Client: A phenylalanine in a loop marks the site on my target, an acylphosphatase from Candidatus Micrarchaeota.

The target sequence: MVFAIHIQVFGAVQGVFFRANTQAMASKLNLVGWVTNKKDGSVEILAEGSRSSLEKLLEWCYHGPENAHVKELEFAWVEPKNNSKEFSVIR

The starting antibody Fv: VH: QVQLVQSGAEVKKPGSSVKVSCKASGGTFSNFYIGWVRQAPGQGLEWMGVIDPSSGVTDYPQRFQGRVTITADESTATAYMELRSLRSDDTAVYYCARLKFLSGGISFFDYWGQGTLVTVSS VL: DIQMTQSPSSLSASVGDRVTITCRASDMVFNFVNWYQHKPGEAPKLLIYSASNLYTGVPSRFSGSGSGTDFTLTINNLQPEDFATYYCQQTSSDDYSFGGGTKVEIK

Computed backbone of the complex, before any changes:
Amino acid sequence: MVFAIHIQVFGAVQGVFFRANTQAMASKLNLVGWVTNKKDGSVEILAEGSRSSLEKLLEWCYHGPENAHVKELEFAWVEPKNNSKEFSVIR
Amino acid sequence: QVQLVQSGAEVKKPGSSVKVSCKASGGTFSNFYIGWVRQAPGQGLEWMGVIDPSSGVTDYPQRFQGRVTITADESTATAYMELRSLRSDDTAVYYCARLKFLSGGISFFDYWGQGTLVTVSS
Amino acid sequence: DIQMTQSPSSLSASVGDRVTITCRASDMVFNFVNWYQHKPGEAPKLLIYSASNLYTGVPSRFSGSGSGTDFTLTINNLQPEDFATYYCQQTSSDDYSFGGGTKVEIK
Repeated sequence: MVFAIHIQVFGAVQGVFFRANTQAMASKLNLVGWVTNKKDGSVEILAEGSRSSLEKLLEWCYHGPENAHVKELEFAWVEPKNNSKEFSVIR
Repeated sequence: QVQLVQSGAEVKKPGSSVKVSCKASGGTFSNFYIGWVRQAPGQGLEWMGVIDPSSGVTDYPQRFQGRVTITADESTATAYMELRSLRSDDTAVYYCARLKFLSGGISFFDYWGQGTLVTVSS
Repeated sequence: DIQMTQSPSSLSASVGDRVTITCRASDMVFNFVNWYQHKPGEAPKLLIYSASNLYTGVPSRFSGSGSGTDFTLTINNLQPEDFATYYCQQTSSDDYSFGGGTKVEIK
């Protein structure tokens, strides 16, 4: 069954290659969706796939890549759109 | 003392590819993010992308997506930048540089290679 | 992508002068701006990181200021060896874009 999660990550999370590392993690977990930088300095993620893989991605996002400092994370389970083929970095 | 030494100048024809090497010494290569920057004649510096050699993760600006590939070989402490489908406006000096991170998301290029001139002409 | 706009594109000044170079980001970059010096035939050299921090070994006549979108590099007591092109760079987003450069010529 396909699930979807929306994640927003706050802290020192831009300019530390959070998006590229998210894409690498999501691809290894067979997730599809996207990650983007927001103007308020946060990182926004939408991912779709198995619930167990999404939970692993969420757990990773609480820490991010080595040079990131995650202060706060918000997430919600949302309806899957089922129209993504890969996990993309949106610039 | 960290040192980055690049491969020598190259002359290429349009439509071909070039692969520039960047050998690091004087530090632990797995702790080096290696970035690539170029400067065309009479132009400014242009960001081309980066690699984390320990994970193999790369990131490229959109204008180079699909044309550039950055790789690293930890066993030789060497990073590589390959630019494909060369055009005459790819004529430039290509630099590698170490990207250093400090706490709070601060980053900068503190050590640079000597540069590699790539000339693309018919 | 965040664009960095430098001004002026070039300037001429005398030894001993105070010169000021500005850089404007097209979007919020907080304090994540670096300044580099680039001389012909040499690799670029880091001067200032995180808007205002002087890199090790850089003469104290160089200083940086600014936050948000507007940034300034100041050279006090300009010396003959300061003839170079200066670049700002933002690292707030992963596209790490540079400004167009400012060429400083000594009269």

How do they meet?

Consultant: Every structure and outcome here is computed, and none is measured. Numbering runs sequentially along each chain, not by an antibody scheme.

That phenylalanine is target Phe17, surrounded by heavy Tyr33, Val50, Asp59, Leu99 and Phe101 and by light Asp94 and Tyr96. Light Asp94 also hydrogen-bonds to the backbone of target Gly15, Val16 and Phe17 and forms a salt bridge with target Arg19. Heavy Asp59 pairs with target Arg91.

Client: What is the impact of light S92Q on binding strength?

Consultant: Predicted binding strength increases. In CDR-L3, light Ser92 makes a backbone-to-backbone hydrogen bond with target Gly15. Glutamine keeps it and reaches far enough to hydrogen-bond with target Gln14, which probably explains the gain. This candidate becomes the parent sequence, on which further substitutions are made.

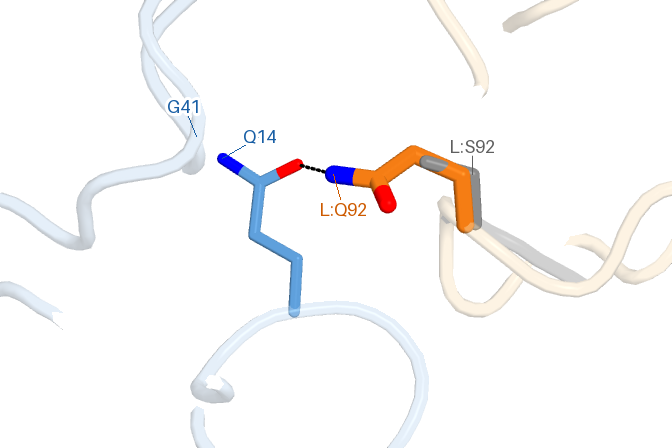
Light S92Q is shown near target Gln14 and Gly41, with the old side chain gray, the new one orange and target residues blue. These views use one predicted model apiece and draw its polar contacts as dashes; the text follows the consensus of the predictions, so the two can differ.

Client: Does light S93D make the association less stable?

Consultant: Yes, the modelled association becomes far less stable. Light Ser93 only grazes target Gly15 and Asn37, and with aspartate the antibody has no reliable placement. Another negative charge beside light Asp94 and Asp95 may be unfavorable in this setting. The parent sequence stands.

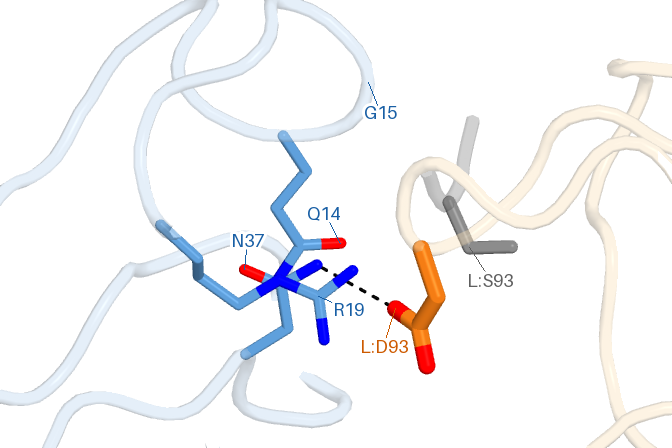
Light S93D is shown with target Gln14, Gly15, Arg19 and Asn37.

Client: Do heavy V50K, V57I and F101N with light D27L gain affinity?

Consultant: No, predicted affinity drops sharply. In the parent sequence, heavy Val50 rests against target Phe17, heavy Val57 against target Ala20 and Asn21, and heavy Phe101 against target Val16, Phe17 and Asn67. Light Asp27 brushes target Lys39. The candidate yields no trustworthy complex. Putting charge and polarity around the phenyl ring may hurt, but the substitutions cannot be separated.

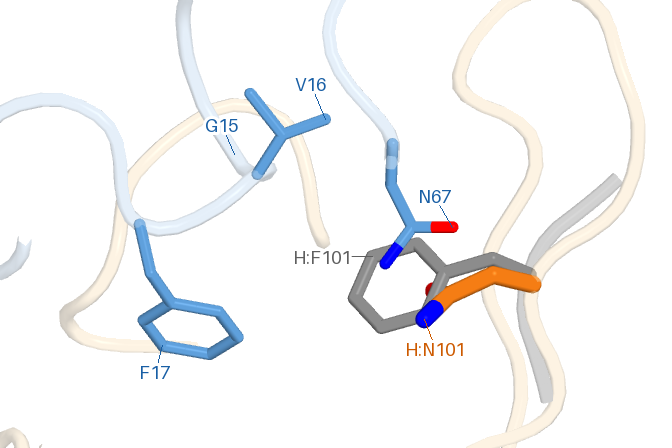
Heavy F101N is overlaid on the parent pose beside target Gly15, Val16, Phe17 and Asn67.

Client: How do heavy D59W and light S93D together affect binding strength?

Consultant: Computed binding strength increases greatly, and both enter the parent sequence. In CDR-H2, heavy Asp59 touches target Phe17 and Ala20 and pairs with Arg91. Tryptophan gives up that salt bridge but spreads across target Phe17, Arg19, Ala20, Val89 and Arg91. Target Arg91 gains a hydrogen bond with heavy Gln62 and a salt bridge with light Asp95.

Light Asp93 only skims target Gly15 and does badly alone, so the broad indole ring probably drives the gain, although it is never tried without that aspartate.

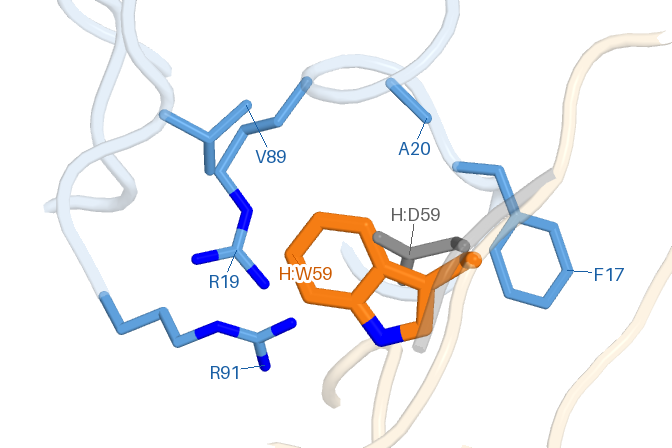
Heavy D59W is shown with target Phe17, Arg19, Ala20, Val89 and Arg91.

Client: Does heavy Y33P with light T91S, Q92F and Y96S destabilize the association?

Consultant: Yes, predicted stability falls steeply. Heavy Pro33 loses tyrosine's packing against target Phe17, and light Ser96 lets go of target Gly15 and Phe17. Light Phe92 keeps the backbone bond but leans on target Gln14 without hydrogen-bonding to it, while light 91 stays marginal. A thinner wall around target Phe17 may contribute.

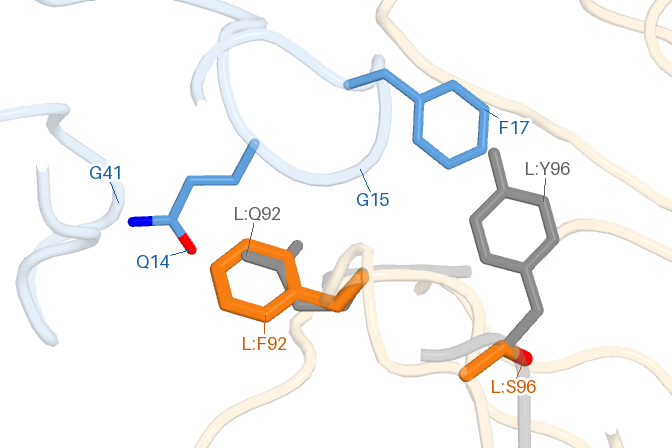
Light Q92F and Y96S are shown with target Gln14, Gly15, Phe17 and Gly41.

Client: Is light Q92S a gain-of-affinity substitution?

Consultant: No, it reduces predicted affinity. Serine retains the backbone bond to target Gly15 but loses the hydrogen bond to target Gln14. This reversal supports the idea that the glutamine side chain itself contributes, and light Gln92 stays.

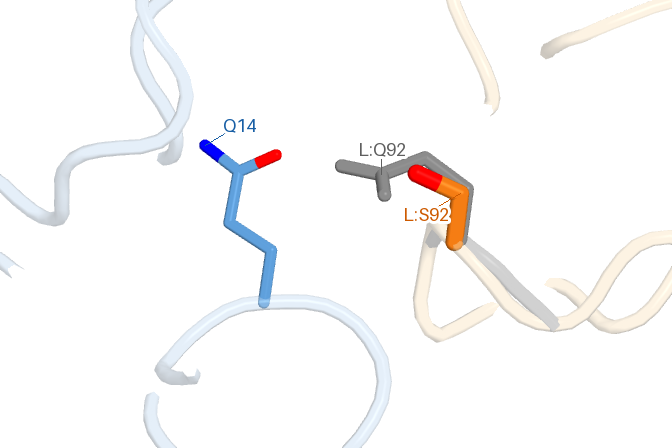
Light Q92S is shown with target Gln14.

Client: What does light D95T do to binding strength?

Consultant: Modelled binding strength decreases greatly. Light Asp95 forms a salt bridge with target Arg91, whereas neutral threonine makes no lasting contact. Heavy Gln62 shifts from hydrogen-bonding with that arginine to packing against it, and heavy Gln65 gains a hydrogen bond to it. These neutral partners apparently cannot replace the charge.

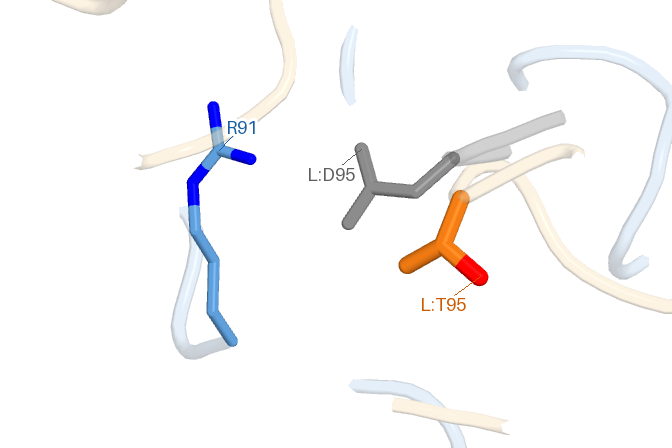
Light D95T is shown with target Arg91.

Client: Is the association less stable with heavy W59D, K100L and F108Y plus light Q92Y?

Consultant: Yes, it is predicted to be much less stable. Heavy Asp59 still meets target Phe17 and Ala20 but lacks tryptophan's reach to Arg19, Val89 and Arg91. The hydrogen bonds from heavy Gln62 to target Arg91 and from light 92 to target Gln14 also vanish. Heavy 100 and 108 make no regular contact before or after. Losing tryptophan is a likely cause, though not an isolated one.

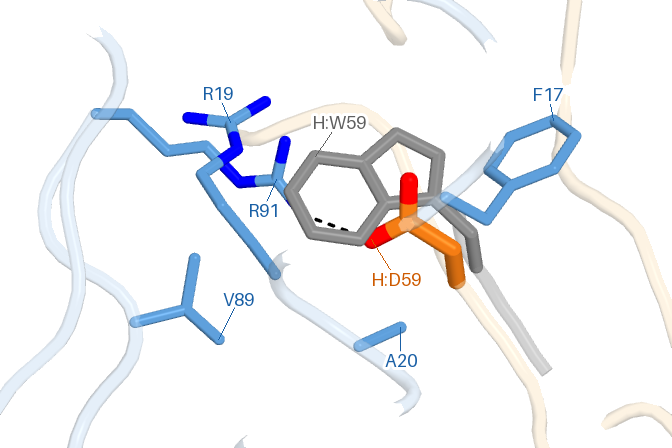
Heavy W59D is shown with target Phe17, Arg19, Ala20, Val89 and Arg91.

Client: Does heavy S107R improve affinity?

Consultant: No, expected affinity is far lower. Heavy Ser107, in CDR-H3, lies just within reach of target Gly15, and the arginine candidate has no dependable binding position. There may be too little room for a long, charged side chain beside the target loop.

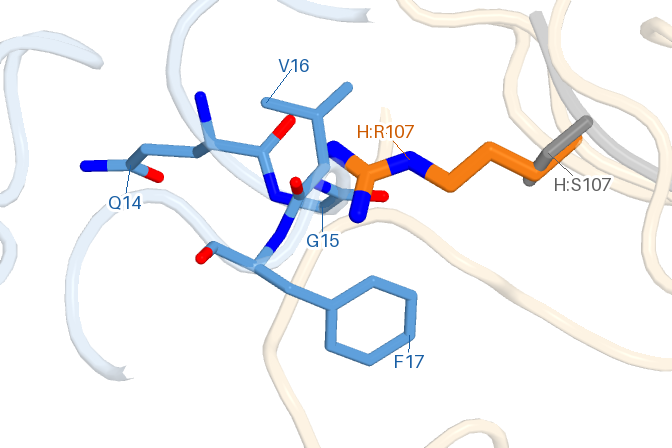
Heavy S107R is overlaid on the parent pose beside target Gln14, Gly15, Val16 and Phe17.

Client: What is the impact of heavy Y33E and G105L?

Consultant: Predicted binding strength decreases sharply. Heavy Tyr33 lines the pocket for target Phe17, and heavy Gly105 lightly touches target Ala12 and Val16. The new complex is too uncertain to read. A charge beside the ring, crowding by leucine or lost loop flexibility could each be responsible.

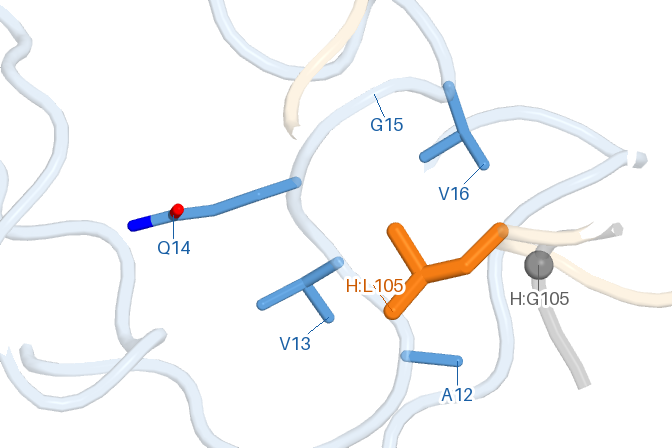
Heavy G105L is overlaid on the parent pose beside target Ala12, Val13, Gln14, Gly15 and Val16.

Client: Do heavy F101V and light Y96D make the association less stable?

Consultant: Yes, computed stability is much lower. Heavy Val101 contacts target Asn67, adding a backbone hydrogen bond, but no longer reaches target Val16 or Phe17. Light Asp96 loses tyrosine's contacts with target Gly15 and Phe17. Light Asp93 gains a backbone hydrogen bond to target Arg19, while heavy Gln62 loses its bond to target Arg91. Smaller side chains and an added charge probably suit this nonpolar pocket poorly.

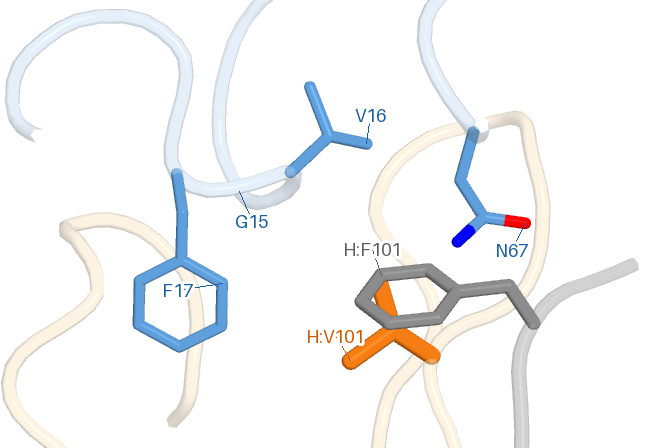
Heavy F101V is shown with target Gly15, Val16, Phe17 and Asn67.

Client: Is light Y96M a gain-of-affinity substitution?

Consultant: No, predicted affinity is about the same. Methionine loses the hydrogen bond to the backbone of target Gly15 and only brushes Phe17, and heavy Gln62 trades its bond to target Arg91 for packing. Tyrosine's contacts therefore seem dispensable with this nonpolar replacement, so their loss alone need not explain the serine and aspartate candidates. The parent sequence keeps tyrosine.

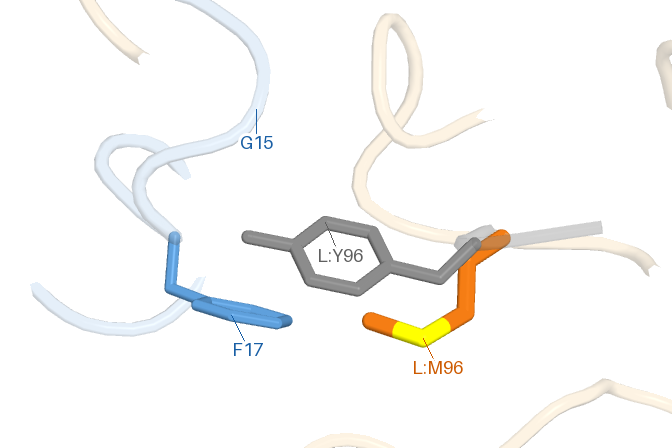
Light Y96M is shown with target Gly15 and Phe17.

Client: How do heavy F32I, D52N, P53L and S55L affect binding strength?

Consultant: Modelled binding strength increases, and all four join the parent sequence. None of the old residues holds a contact with the target, and among the new ones only heavy Leu55 grazes it, at Asn21. Nearby, heavy Asn31 now packs against and hydrogen-bonds with target Glu66. CDR-H1 and CDR-H2 may settle differently, but no single substitution can take the credit.

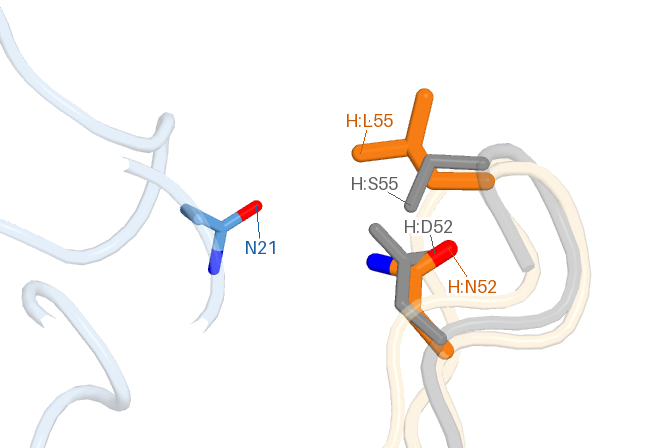
Heavy S55L and D52N are shown with target Asn21.

Client: Does heavy F101H destabilize the association?

Consultant: No, predicted stability is about the same. Histidine gives up packing against target Val16 and Phe17, but stays against target Asn67 and hydrogen-bonds to it. Light Asp94 also settles against target Gly15. The gains plausibly offset the losses, and the parent sequence retains phenylalanine.

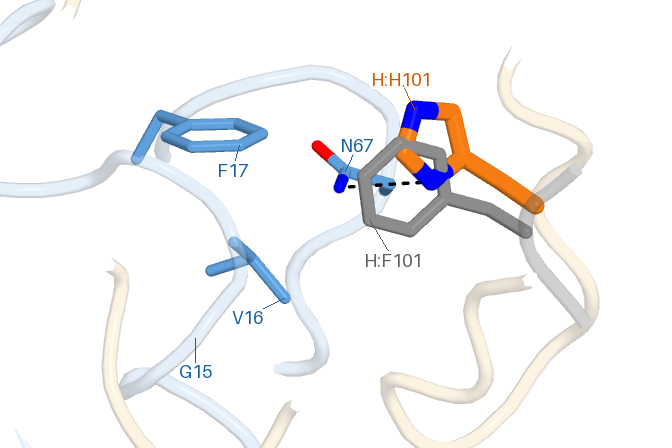
Heavy F101H is shown with target Gly15, Val16, Phe17 and Asn67.

Client: Do heavy V57P and F101K with light Q92G and Y96R gain affinity?

Consultant: No, they greatly reduce expected affinity. Heavy Lys101 makes much the same contacts as histidine, heavy Pro57 adds target Ala24, and light Arg96 still bonds to target Gly15 and touches Phe17. However, light Gly92 loses the hydrogen bonds to target Gln14 and Gly15. Heavy Tyr33 leaves target Phe17, heavy Asn31 stops packing against target Glu66, and light Asp93 loses a salt bridge it makes to target Arg19 in the current parent sequence.

These losses, and positive charges near the pocket, may outweigh gains such as a backbone bond between heavy Gly105 and target Asn67.

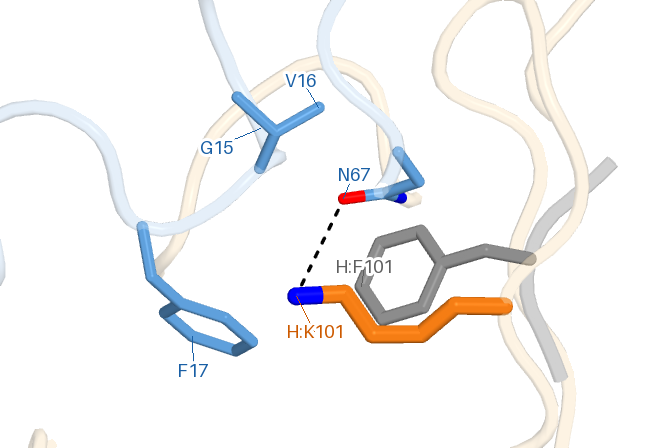
Heavy F101K is shown with target Gly15, Val16, Phe17 and Asn67.

Client: What do heavy F101P and light D94G do to binding strength?

Consultant: Computed binding strength decreases greatly, and no credible bound arrangement emerges. Glycine removes the light Asp94 carboxylate that holds the target loop's backbone and Arg19. Proline removes the heavy Phe101 ring from target Val16, Phe17 and Asn67 and constrains CDR-H3. Either could do the damage.

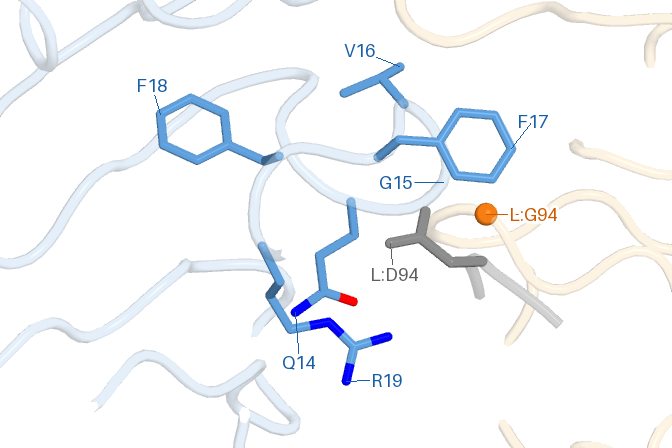
Light D94G is overlaid on the parent pose beside target Gln14 through Arg19.

Client: Is the association less stable with heavy N31S, V57L and L99T plus light T91R?

Consultant: Yes, it is predicted to be far less stable. Heavy Thr99 loses leucine's packing against target Phe17, and heavy Ser31 keeps a hydrogen bond to target Glu66 without the packing. Heavy Leu57 meets target Ala20 and Asn21 as valine does, and light 91 still only skims target Gly15. A gap beside target Phe17 is a plausible but unproven cause.

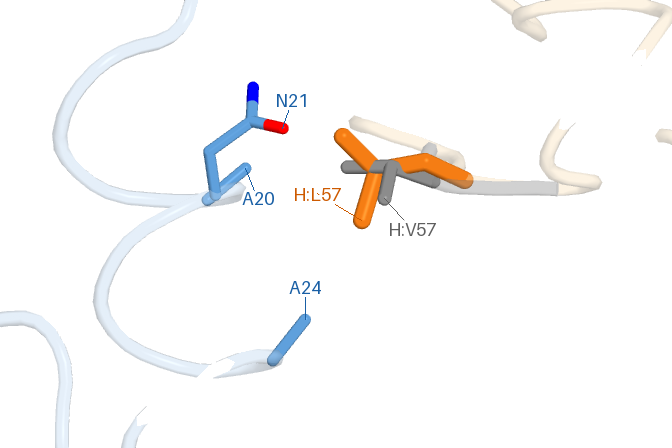
Heavy V57L is shown with target Ala20, Asn21 and Ala24.

Client: Which design comes out best overall?

Consultant: The one carrying light S92Q and S93D with heavy F32I, D52N, P53L, S55L and D59W. It is predicted to bind far better than the starting design, and its interface is modelled with confidence.

Its sequence: VH: QVQLVQSGAEVKKPGSSVKVSCKASGGTFSNIYIGWVRQAPGQGLEWMGVINLSLGVTWYPQRFQGRVTITADESTATAYMELRSLRSDDTAVYYCARLKFLSGGISFFDYWGQGTLVTVSS VL: DIQMTQSPSSLSASVGDRVTITCRASDMVFNFVNWYQHKPGEAPKLLIYSASNLYTGVPSRFSGSGSGTDFTLTINNLQPEDFATYYCQQTQDDDYSFGGGTKVEIK

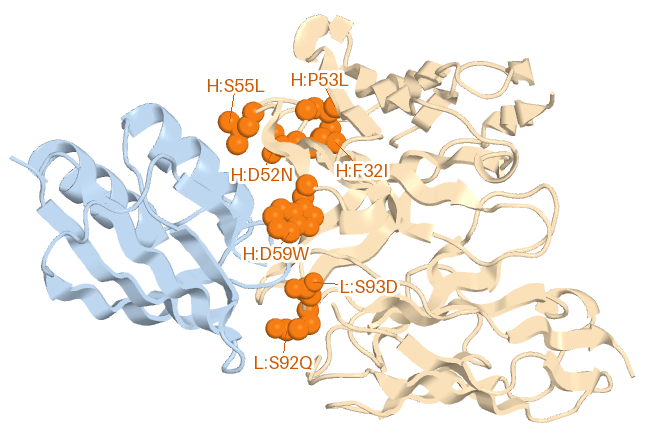
The whole final complex is shown with the target pale blue, the binder pale orange and side chains that differ from the start as orange spheres.

Client: What does this target want from a binder?

Consultant: The predictions favor a largely nonpolar pocket around target Phe17, with aromatic heavy Tyr33 and Phe101, aliphatic heavy Val50 and Leu99, and a broad tryptophan at heavy 59 extending to target Val89 and Arg91. There is some latitude, since histidine at heavy 101 and methionine at light 96 are each tolerated.

Around the pocket, they favor glutamine at light 92 for target Gln14 and aspartate at light 95 for target Arg91, both supported by single substitutions. Light Asp94 against the target loop's backbone and Arg19, and heavy Asn31 against target Glu66, look useful on less direct evidence. Light Asp93 fares well only alongside heavy Trp59.

They disfavor arginine at heavy 107 and removing the charge at light 95. Judging from combined substitutions, they also disfavor new charges, prolines or much smaller side chains in the walls around target Phe17.